# Fitting a nanobody to the PRD domain of the GlcA/glcB antiterminator

How can one binder cover exposed hydrocarbon while also satisfying the polar and charged groups beside it? That was the problem posed by a largely helical site on the PRD domain of the GlcA/glcB genes antiterminator from Staphylococcus carnosus, where phenylalanine, methionine and leucine shared a surface with arginine and histidine.

Target sequence: EVRLTNEIINKSILIMEHDLKYKIDTNSIQYQRFIRHIQFLIRRLQKGEIIQVNDEFGNMLKAHYPLCYNIAVKIIKMMQQHLDVEVYEAELIYLTLHINHFTQQNEKN

Starting nanobody: QVQLVESGGGLVQAGGSLRLSCAASGFIDNIYIMGWYRQAPGKQRELVAAILKGGEIGYADFVKGRFTISRGNAKNTVYLQMNSLSVEDTAVYYCATLSRDPERDPLKEYWGQGTQVTVSS

Structure prediction before any mutation:
């Protein structure tokens, strides 16, 4: 369980580094916040907890943050394979927001 | 844990203007979207306009340039400037957010109680 969570985290970071085209600083506070989100997401999936996001807000986020959304899709597909669960749209939208927050903090000069 | 308070609604003649305000309080640090919905009698609630944390703005097609959404300096207040109002704009207007719950890290939607906008011919 801890091993599975760590494997999901490591693969998530590799996906992000590949698509964002830079190396993630694992000592950063942004990294720690992202890892915590992944841990909470896994816990929600294992408990069968469902979050909801209205379609209009979800569509707006997909339209304005397409790179972050595509990264989130790849991470969710990987998680579904490791956990053998279905993950619903609201978690994909939430992960998109976390990835976007991560990129905004790292894009400052 | 986010509370939303709308103001600025009222009665206006067609062609007139109103400015709606929405103030967020409580745990506001993780608001990702603030926006306006409306619901006319017998209709489904529909998005009017929203602004993302990064400043990106979206409008419903029926707005047609008549409405402008903006955000206050503290980013916990959103405004809707409504110009060239018509009878079809009569509705209850709701402020809504998409926010992170700081205690459990789930994404949640928060809604205000609404403010009535009535446009007379």
């Amino acid at each position: 369980e801890v091993r599975l969570t760590n494997e999901i985290i490591n693969k998530s970071i590799l996906i992000m580094e590949h698509d964002l085209k830079y190396k993630i600083d694992t000592n950063s506070i942004q990294y720690q916040r992202f890892i915590r989100h992944i841990q909470f997401l896994i816990r929600r999936l294992q408990k069968g907890e469902i979050i909801q996001v209205n379609d209009e807000f979800g569509n707006m986020l997909k339209a304005h943050y397409p790179l972050c959304y595509n990264i989130a899709v790849k991470i969710i597909k990987m998680m579904q394979q490791h956990l053998d669960v279905e993950v619903y749209e609201a978690e994909l939208i939430y992960l998109t927001l976390h990835i976007n927050h991560f990129t905004q903090q790292n894009e400052k000069n | 844990q986010v509370q939303l308070v709308e103001s600025g609604g009222g009665l206006v003649q067609a062609g007139g203007s109103l400015r709606l305000s929405c103030a967020a309080s409580g745990f506001i640090d993780n608001i990702y979207i603030m926006g306006w919905y409306r619901q006319a009698p017998g209709k489904q609630r529909e998005l009017v306009a929203a602004i993302l944390k990064g400043g990106e703005i979206g409008y419903a097609d029926f707005v047609k340039g008549r409405f402008t959404i903006s955000r206050g300096n503290a980013k916990n207040t959103v405004y809707l400037q409504m110009n060239s109002l018509s009878v079809e704009d009569t509705a209850v207007y709701y402020c809504a957010t998409l926010s992170r719950d700081p205690e459990r890290d789930p994404l949640k939607e928060y809604w205000g109680q609404g403010t009535q906008v009535t446009v007379s011919s």

Numbering is sequential along each chain and follows no antibody scheme. All structures and binding effects were computed, not measured, and may be mistaken. Each mutant was compared with the parent sequence, the best design up to that point, and its changes were kept only if it did better.

## I57T/R100E

Binder I57, in CDR2, grazed target M60 and H64, while R100, in CDR3, rested against target Y94. The bottom line on I57T/R100E was that predicted binding hardly moved, so the parent sequence stayed.

The binder shifted on the target. T57 made a backbone hydrogen bond with target H64, and E100 formed salt bridges with target R33 and R36, but binder Y37 lost its hydrogen bond to target N54. Gains and losses may have cancelled.

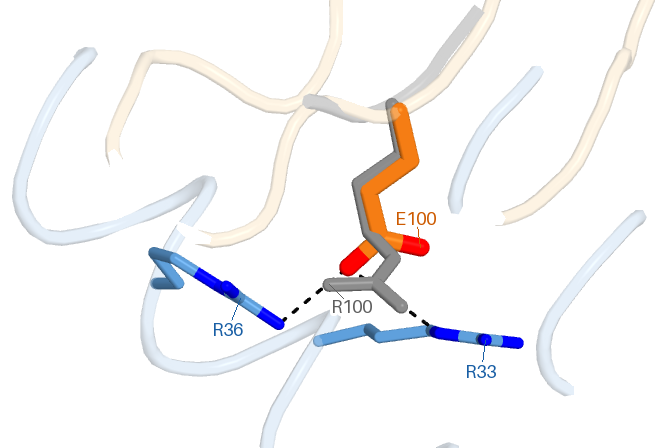
R100E near target R33 and R36, with the old binder laid onto the new pose, the old side chain gray, the new one orange and target residues blue. In every panel, a dashed line is a polar contact in that particular model; a bond that most other predictions lack is treated as absent in the text.

## P102E/P106T

Both changes replaced CDR3 prolines. P102 had no steady contact, and P106 only brushed target R44, I51 and Y94. The P102E/P106T mutant was predicted to be a stronger binder, and it became the parent sequence.

T106 settled against target I51, while E102 still had no steady partner. Binder D105 now packed against target Y94, and R100 ceased to. Proline restricts the backbone, so the loop may have found a better fit, though neither change could be credited alone.

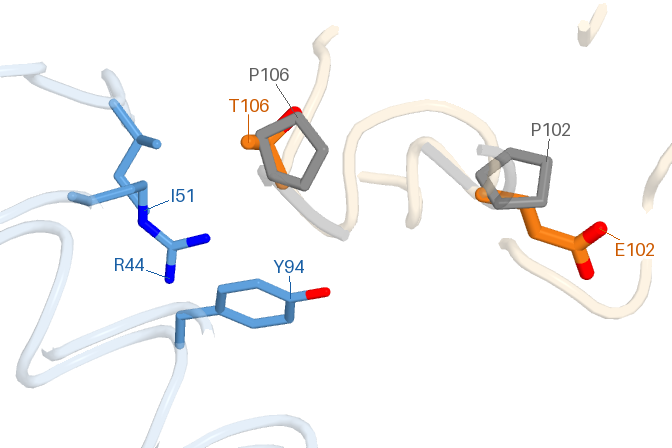
P106T and P102E, with target R44, I51 and Y94.

## E56L/L98W

Binder E56, in CDR2, lay against target H64 and Y65 and hydrogen-bonded to the latter. L98, in CDR3, covered target V53 and F57. Of the parent sequence and the E56L/L98W mutant, the better predicted binder was the parent.

L56 spread over target M60, L61, H64 and Y65, and W98 added a hydrogen bond to the backbone of target Q52. However, binder I33 left target L61, and Y37 lost its bond to target N54. The new contacts may have come at the expense of better ones.

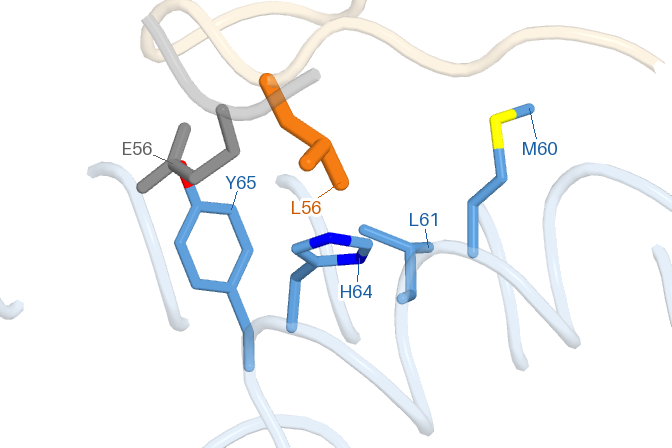
E56L beside target M60, L61, H64 and Y65.

## Y32I

Binder Y32, in CDR1, leaned on target L97. With Y32I installed, the nanobody was modelled as a superior binder, and the change was carried forward.

I32 kept the L97 contact. Elsewhere, binder E102 gained a backbone hydrogen bond with target R36 and D105 packed against target H37, although binder E56 let go of target Y65. A smaller aliphatic side chain plausibly suited the leucine while letting CDR3 seat better.

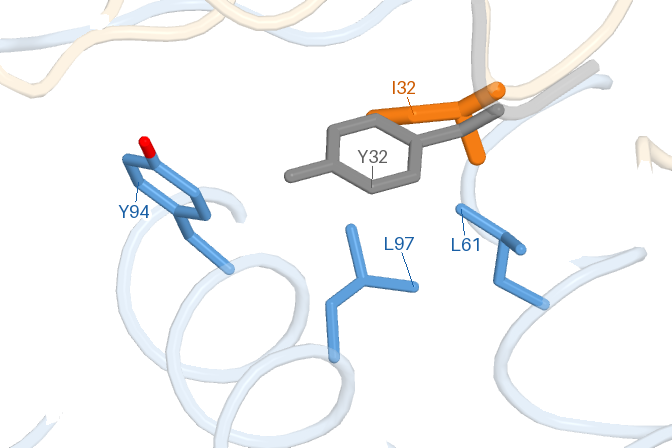
Y32I with target L61, Y94 and L97.

## T97K

Binder T97, near the base of CDR3, made only glancing contact with target F57. The computed interaction of the T97K mutant lost a great deal of strength against the parent sequence.

K97 was no more engaged with F57, yet the binder lost the Y37 bond to target N54, the L98 contact with target V53 and the E102 bond to target R36. A long, charged residue in place of a short, β-branched one may have disturbed the loop's footing.

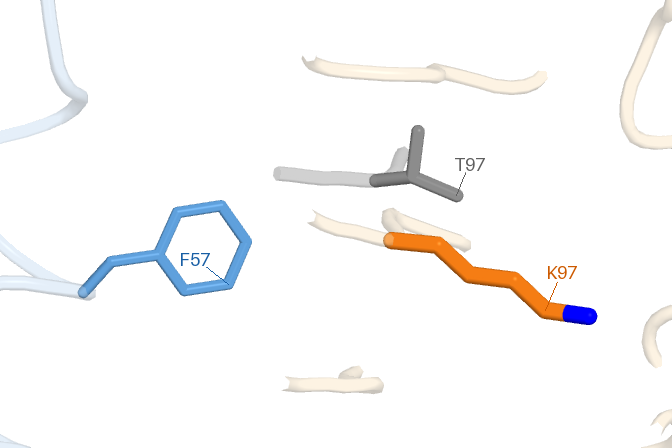
T97K near target F57.

## A50W

The methyl group of binder A50, in CDR2, sat against target M60. The bottom line on A50W was poorer predicted binding.

W50 still met only M60, while hydrogen bonds from binder D105 to target Y94 and from E109 to target N54 disappeared. The indole probably needed more room than this position offered and displaced distant contacts.

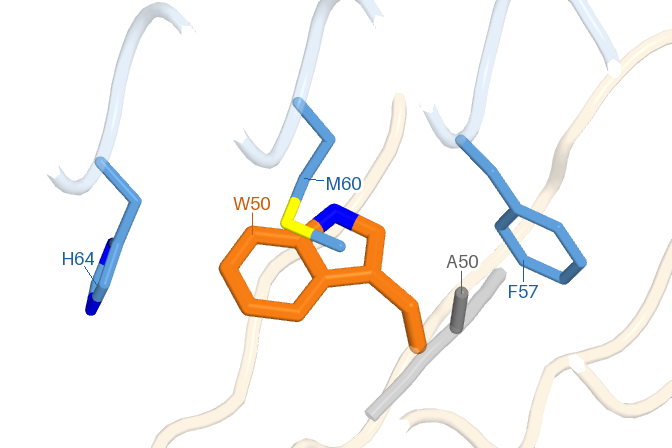
A50W with target F57, M60 and H64.

## L52F/E109L

Binder L52, in CDR2, nestled among target M60, L61 and H64. E109, in CDR3, hydrogen-bonded to both the backbone and side chain of target N54. The L52F/E109L mutant was predicted to be a far weaker binder than the parent sequence.

The binder moved, placing F52 on target L61 and L97 and taking A50 off target M60. L109 merely skimmed target V53, D55 and F57. Added bulk and the loss of a polar anchor could both have contributed.

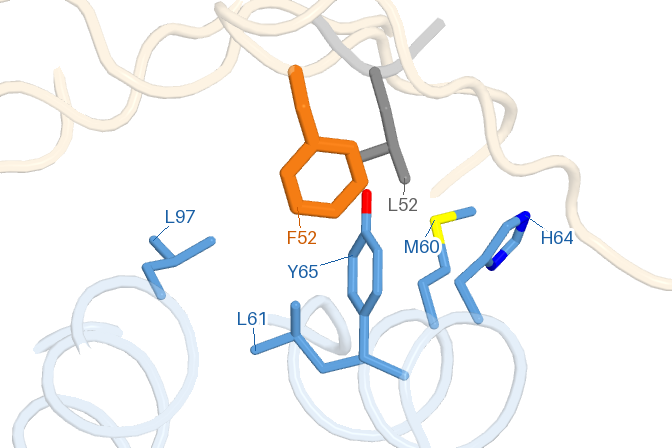
L52F among target M60, L61, H64, Y65 and L97.

## A96I

Binder A96, in CDR3, lightly touched target F57. Between the parent sequence and the A96I mutant, neither was clearly the better predicted binder, so alanine stayed.

I96 pressed more fully against F57, but binder Y37 and E109 each lost hydrogen bonding to target N54. Better burial of the ring apparently just paid for the polar losses.

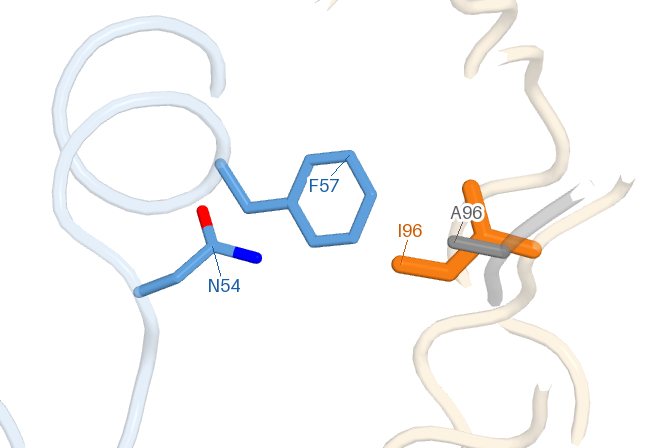
A96I beside target N54 and F57.

## E109L

This mutant replaced binder E109, the partner of target N54, while leaving L52 intact. With E109L alone installed, the nanobody was expected to be an inferior binder.

L109 reached target F57, but a hydrocarbon side chain could not reproduce glutamate's hydrogen bonds, which were probably worth more. The loss was smaller than with L52F/E109L, suggesting that phenylalanine had added harm in that pair.

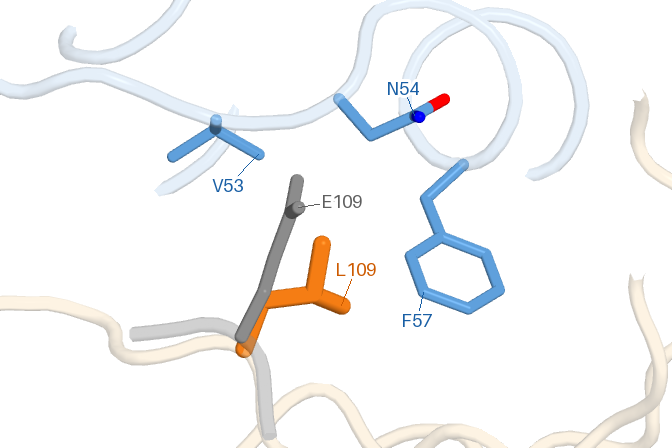
E109L with target V53, N54 and F57.

## D105Q

Binder D105, in CDR3, hydrogen-bonded to target H37 and Y94, lay against F40, and held R44 through a salt bridge and a backbone hydrogen bond. The modelled interaction of the D105Q mutant lost a little strength against the parent sequence.

Q105 touched target R36 and F40 and kept the backbone bond, but gave up the salt bridge and the bonds to H37 and Y94. New contacts from binder R104 and T106 to target R44 may have softened the loss.

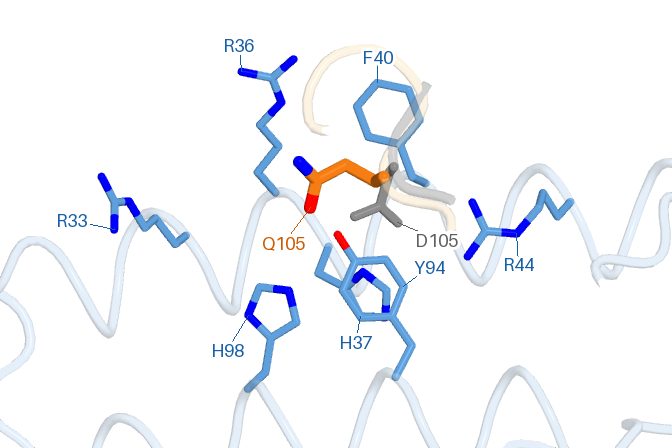
D105Q amid target R36, H37, F40, R44 and Y94.

## E102P/T106P

Here the original prolines returned, with I32 retained. Binder E102 had made a backbone hydrogen bond with target R36, and T106 had rested on target I51. The bottom line on E102P/T106P was much poorer predicted binding.

The binder changed position, and its prolines made only faint contacts, P102 with target F40 and P106 with target R44 and I51. Binder I32 also left target L97. This supported the idea that one or both prolines held CDR3 in a less suitable shape.

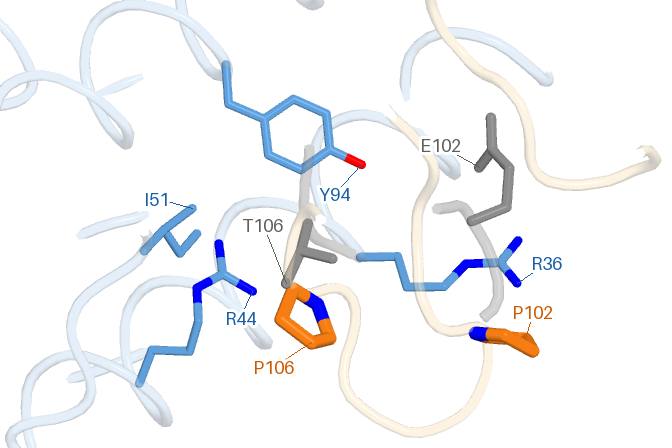
T106P and E102P, with target R36, R44, I51 and Y94.

## E56M

In the parent sequence, binder E56 lay against target H64. The E56M mutant was computed to be a weaker binder.

M56 kept that contact, while binder E102, T106 and E109 lost interactions with target R36, I51 and N54, respectively. The local contacts did not explain the result, though it echoed the earlier mutant containing the similarly hydrophobic E56L.

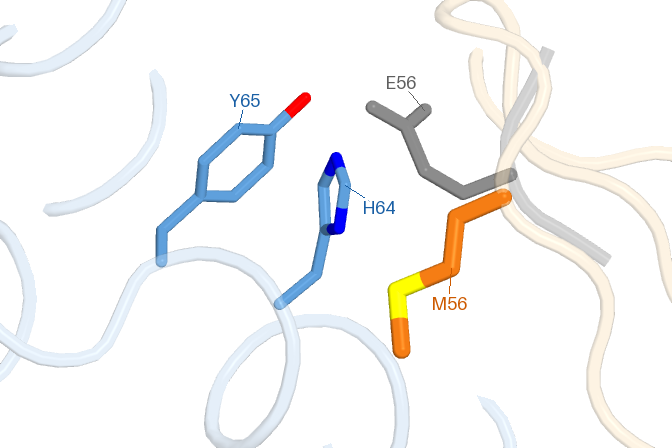
E56M beside target H64 and Y65.

## A50L/L52T

Binder A50 and L52 shared target M60, with L52 also reaching target L61 and H64. Of the parent sequence and the A50L/L52T mutant, the prediction favored the parent.

L50 added contact with target F57, but T52 retained only M60, and binder Y37 came off F57. Extra bulk at position 50 may have crowded the interface, and the shorter threonine covered less of the patch. Their separate costs remained unknown.

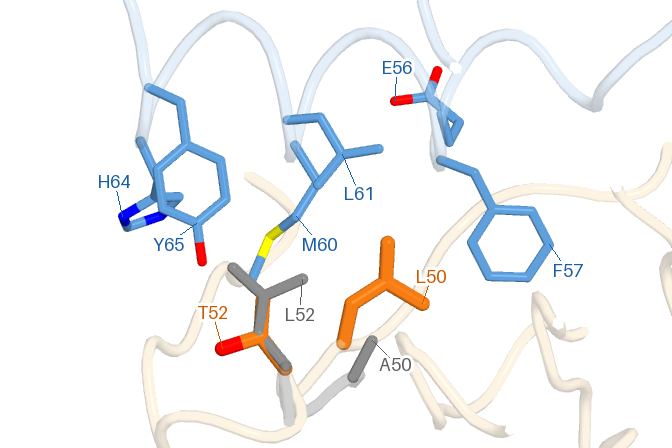
L52T and A50L, with target F57, M60, L61 and H64.

## I33L

Binder I33, in CDR1, spanned target F57 and L61. With I33L installed, the nanobody was predicted to be an inferior binder.

L33 touched the same residues, but binder L52 lost target H64 and L107 lost target V53. Simply moving the side chain's branch point may have altered how the surrounding surfaces met.

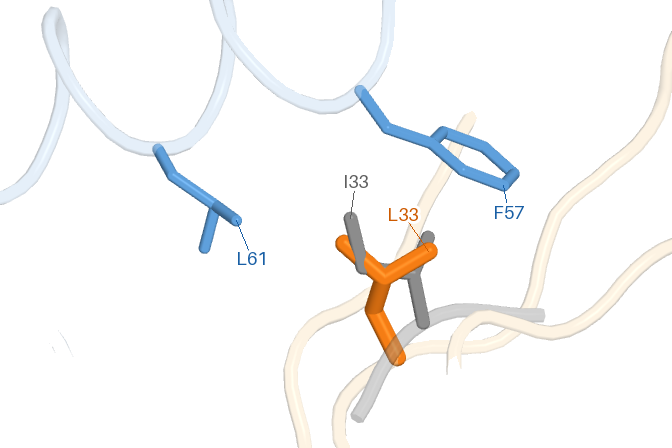
I33L against target F57 and L61.

## R100W/D105F

Binder R100 only grazed target Y94 and H101, whereas D105 held its polar network with target H37, R44 and Y94. The computed interaction of the R100W/D105F mutant kept roughly the strength of the parent sequence, and neither change was adopted.

W100 lay across target Y94, L97 and H98. F105 packed against target H37 and F40 and made backbone hydrogen bonds with R44 and Y94. Aromatic packing may have made up for the lost salt bridge and side-chain hydrogen bonds.

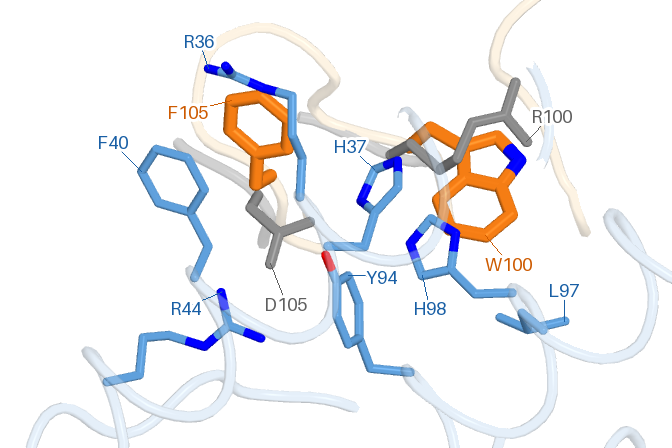
D105F and R100W, with target H37, F40, R44, Y94, L97 and H98.

## R100E

Binder R100, still in marginal contact with target Y94 and H101, was now changed alone. The bottom line on R100E was improved predicted binding, and this mutant became the parent sequence.

E100 packed against target Y94 and hydrogen-bonded to it, while D105 gave up its own bond there and T106 left target I51. Binder E103 gained a backbone hydrogen bond with target R36. A negative charge probably suited this arginine-rich region. The same change had brought no net gain alongside I57T, but that mutant also had a different parent sequence, so I57T could not be singled out as the cause.

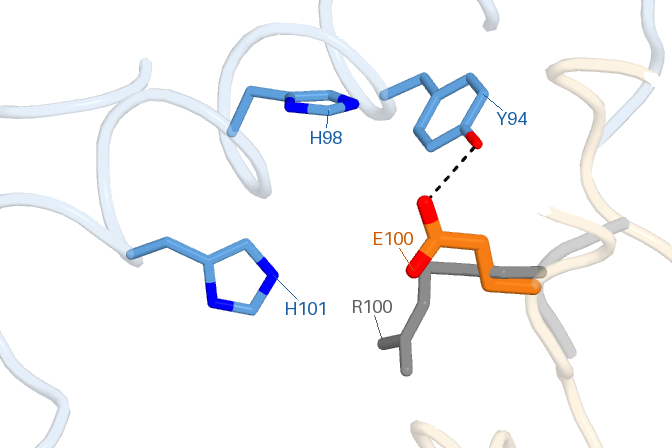
R100E with target Y94, H98 and H101.

## The resulting design

The best design carried Y32I/R100E/P102E/P106T. It was predicted to bind far better than the starting nanobody, and its interface was modelled with confidence.

Final sequence: QVQLVESGGGLVQAGGSLRLSCAASGFIDNIIIMGWYRQAPGKQRELVAAILKGGEIGYADFVKGRFTISRGNAKNTVYLQMNSLSVEDTAVYYCATLSEDEERDTLKEYWGQGTQVTVSS

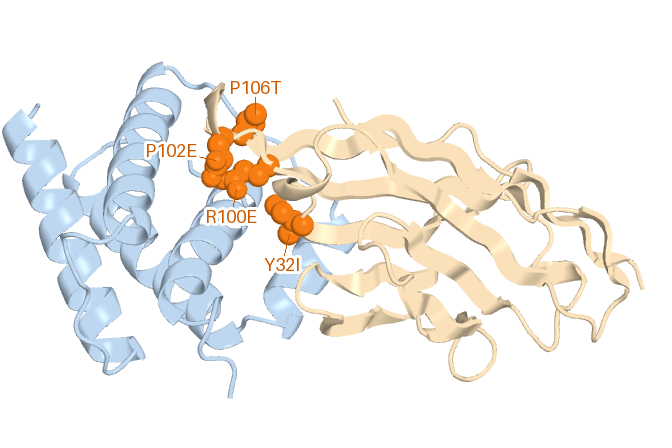
The final complex, with the target pale blue, the binder pale orange and side chains that differ from the start as orange spheres.

## What this target wants from a binder

Over target V53, F57, M60, L61 and L97, the predictions favored closely fitted aliphatic side chains: isoleucine at binder positions 32 and 33, alanine at 50, and leucine at 52 and 98, supported by the untested L107. Mutants that added bulk here were at best neutral.

The polar surroundings called for specific partners. Target N54 was held by binder Y37 and E109, and glutamate was also preferred at binder position 56, beside target H64. Toward the arginines, the predictions favored an acidic CDR3. In the final model, E100 bonded to target Y94, E102 formed a salt bridge with target R33, and D105 engaged target H37 and R44. Paired aromatics at 100 and 105 were tolerated without gain.

The predictions argued against restoring both prolines at 102 and 106, placing lysine at 97 or tryptophan at 50, and exchanging the binder's glutamates at 56 or 109 for hydrophobic residues.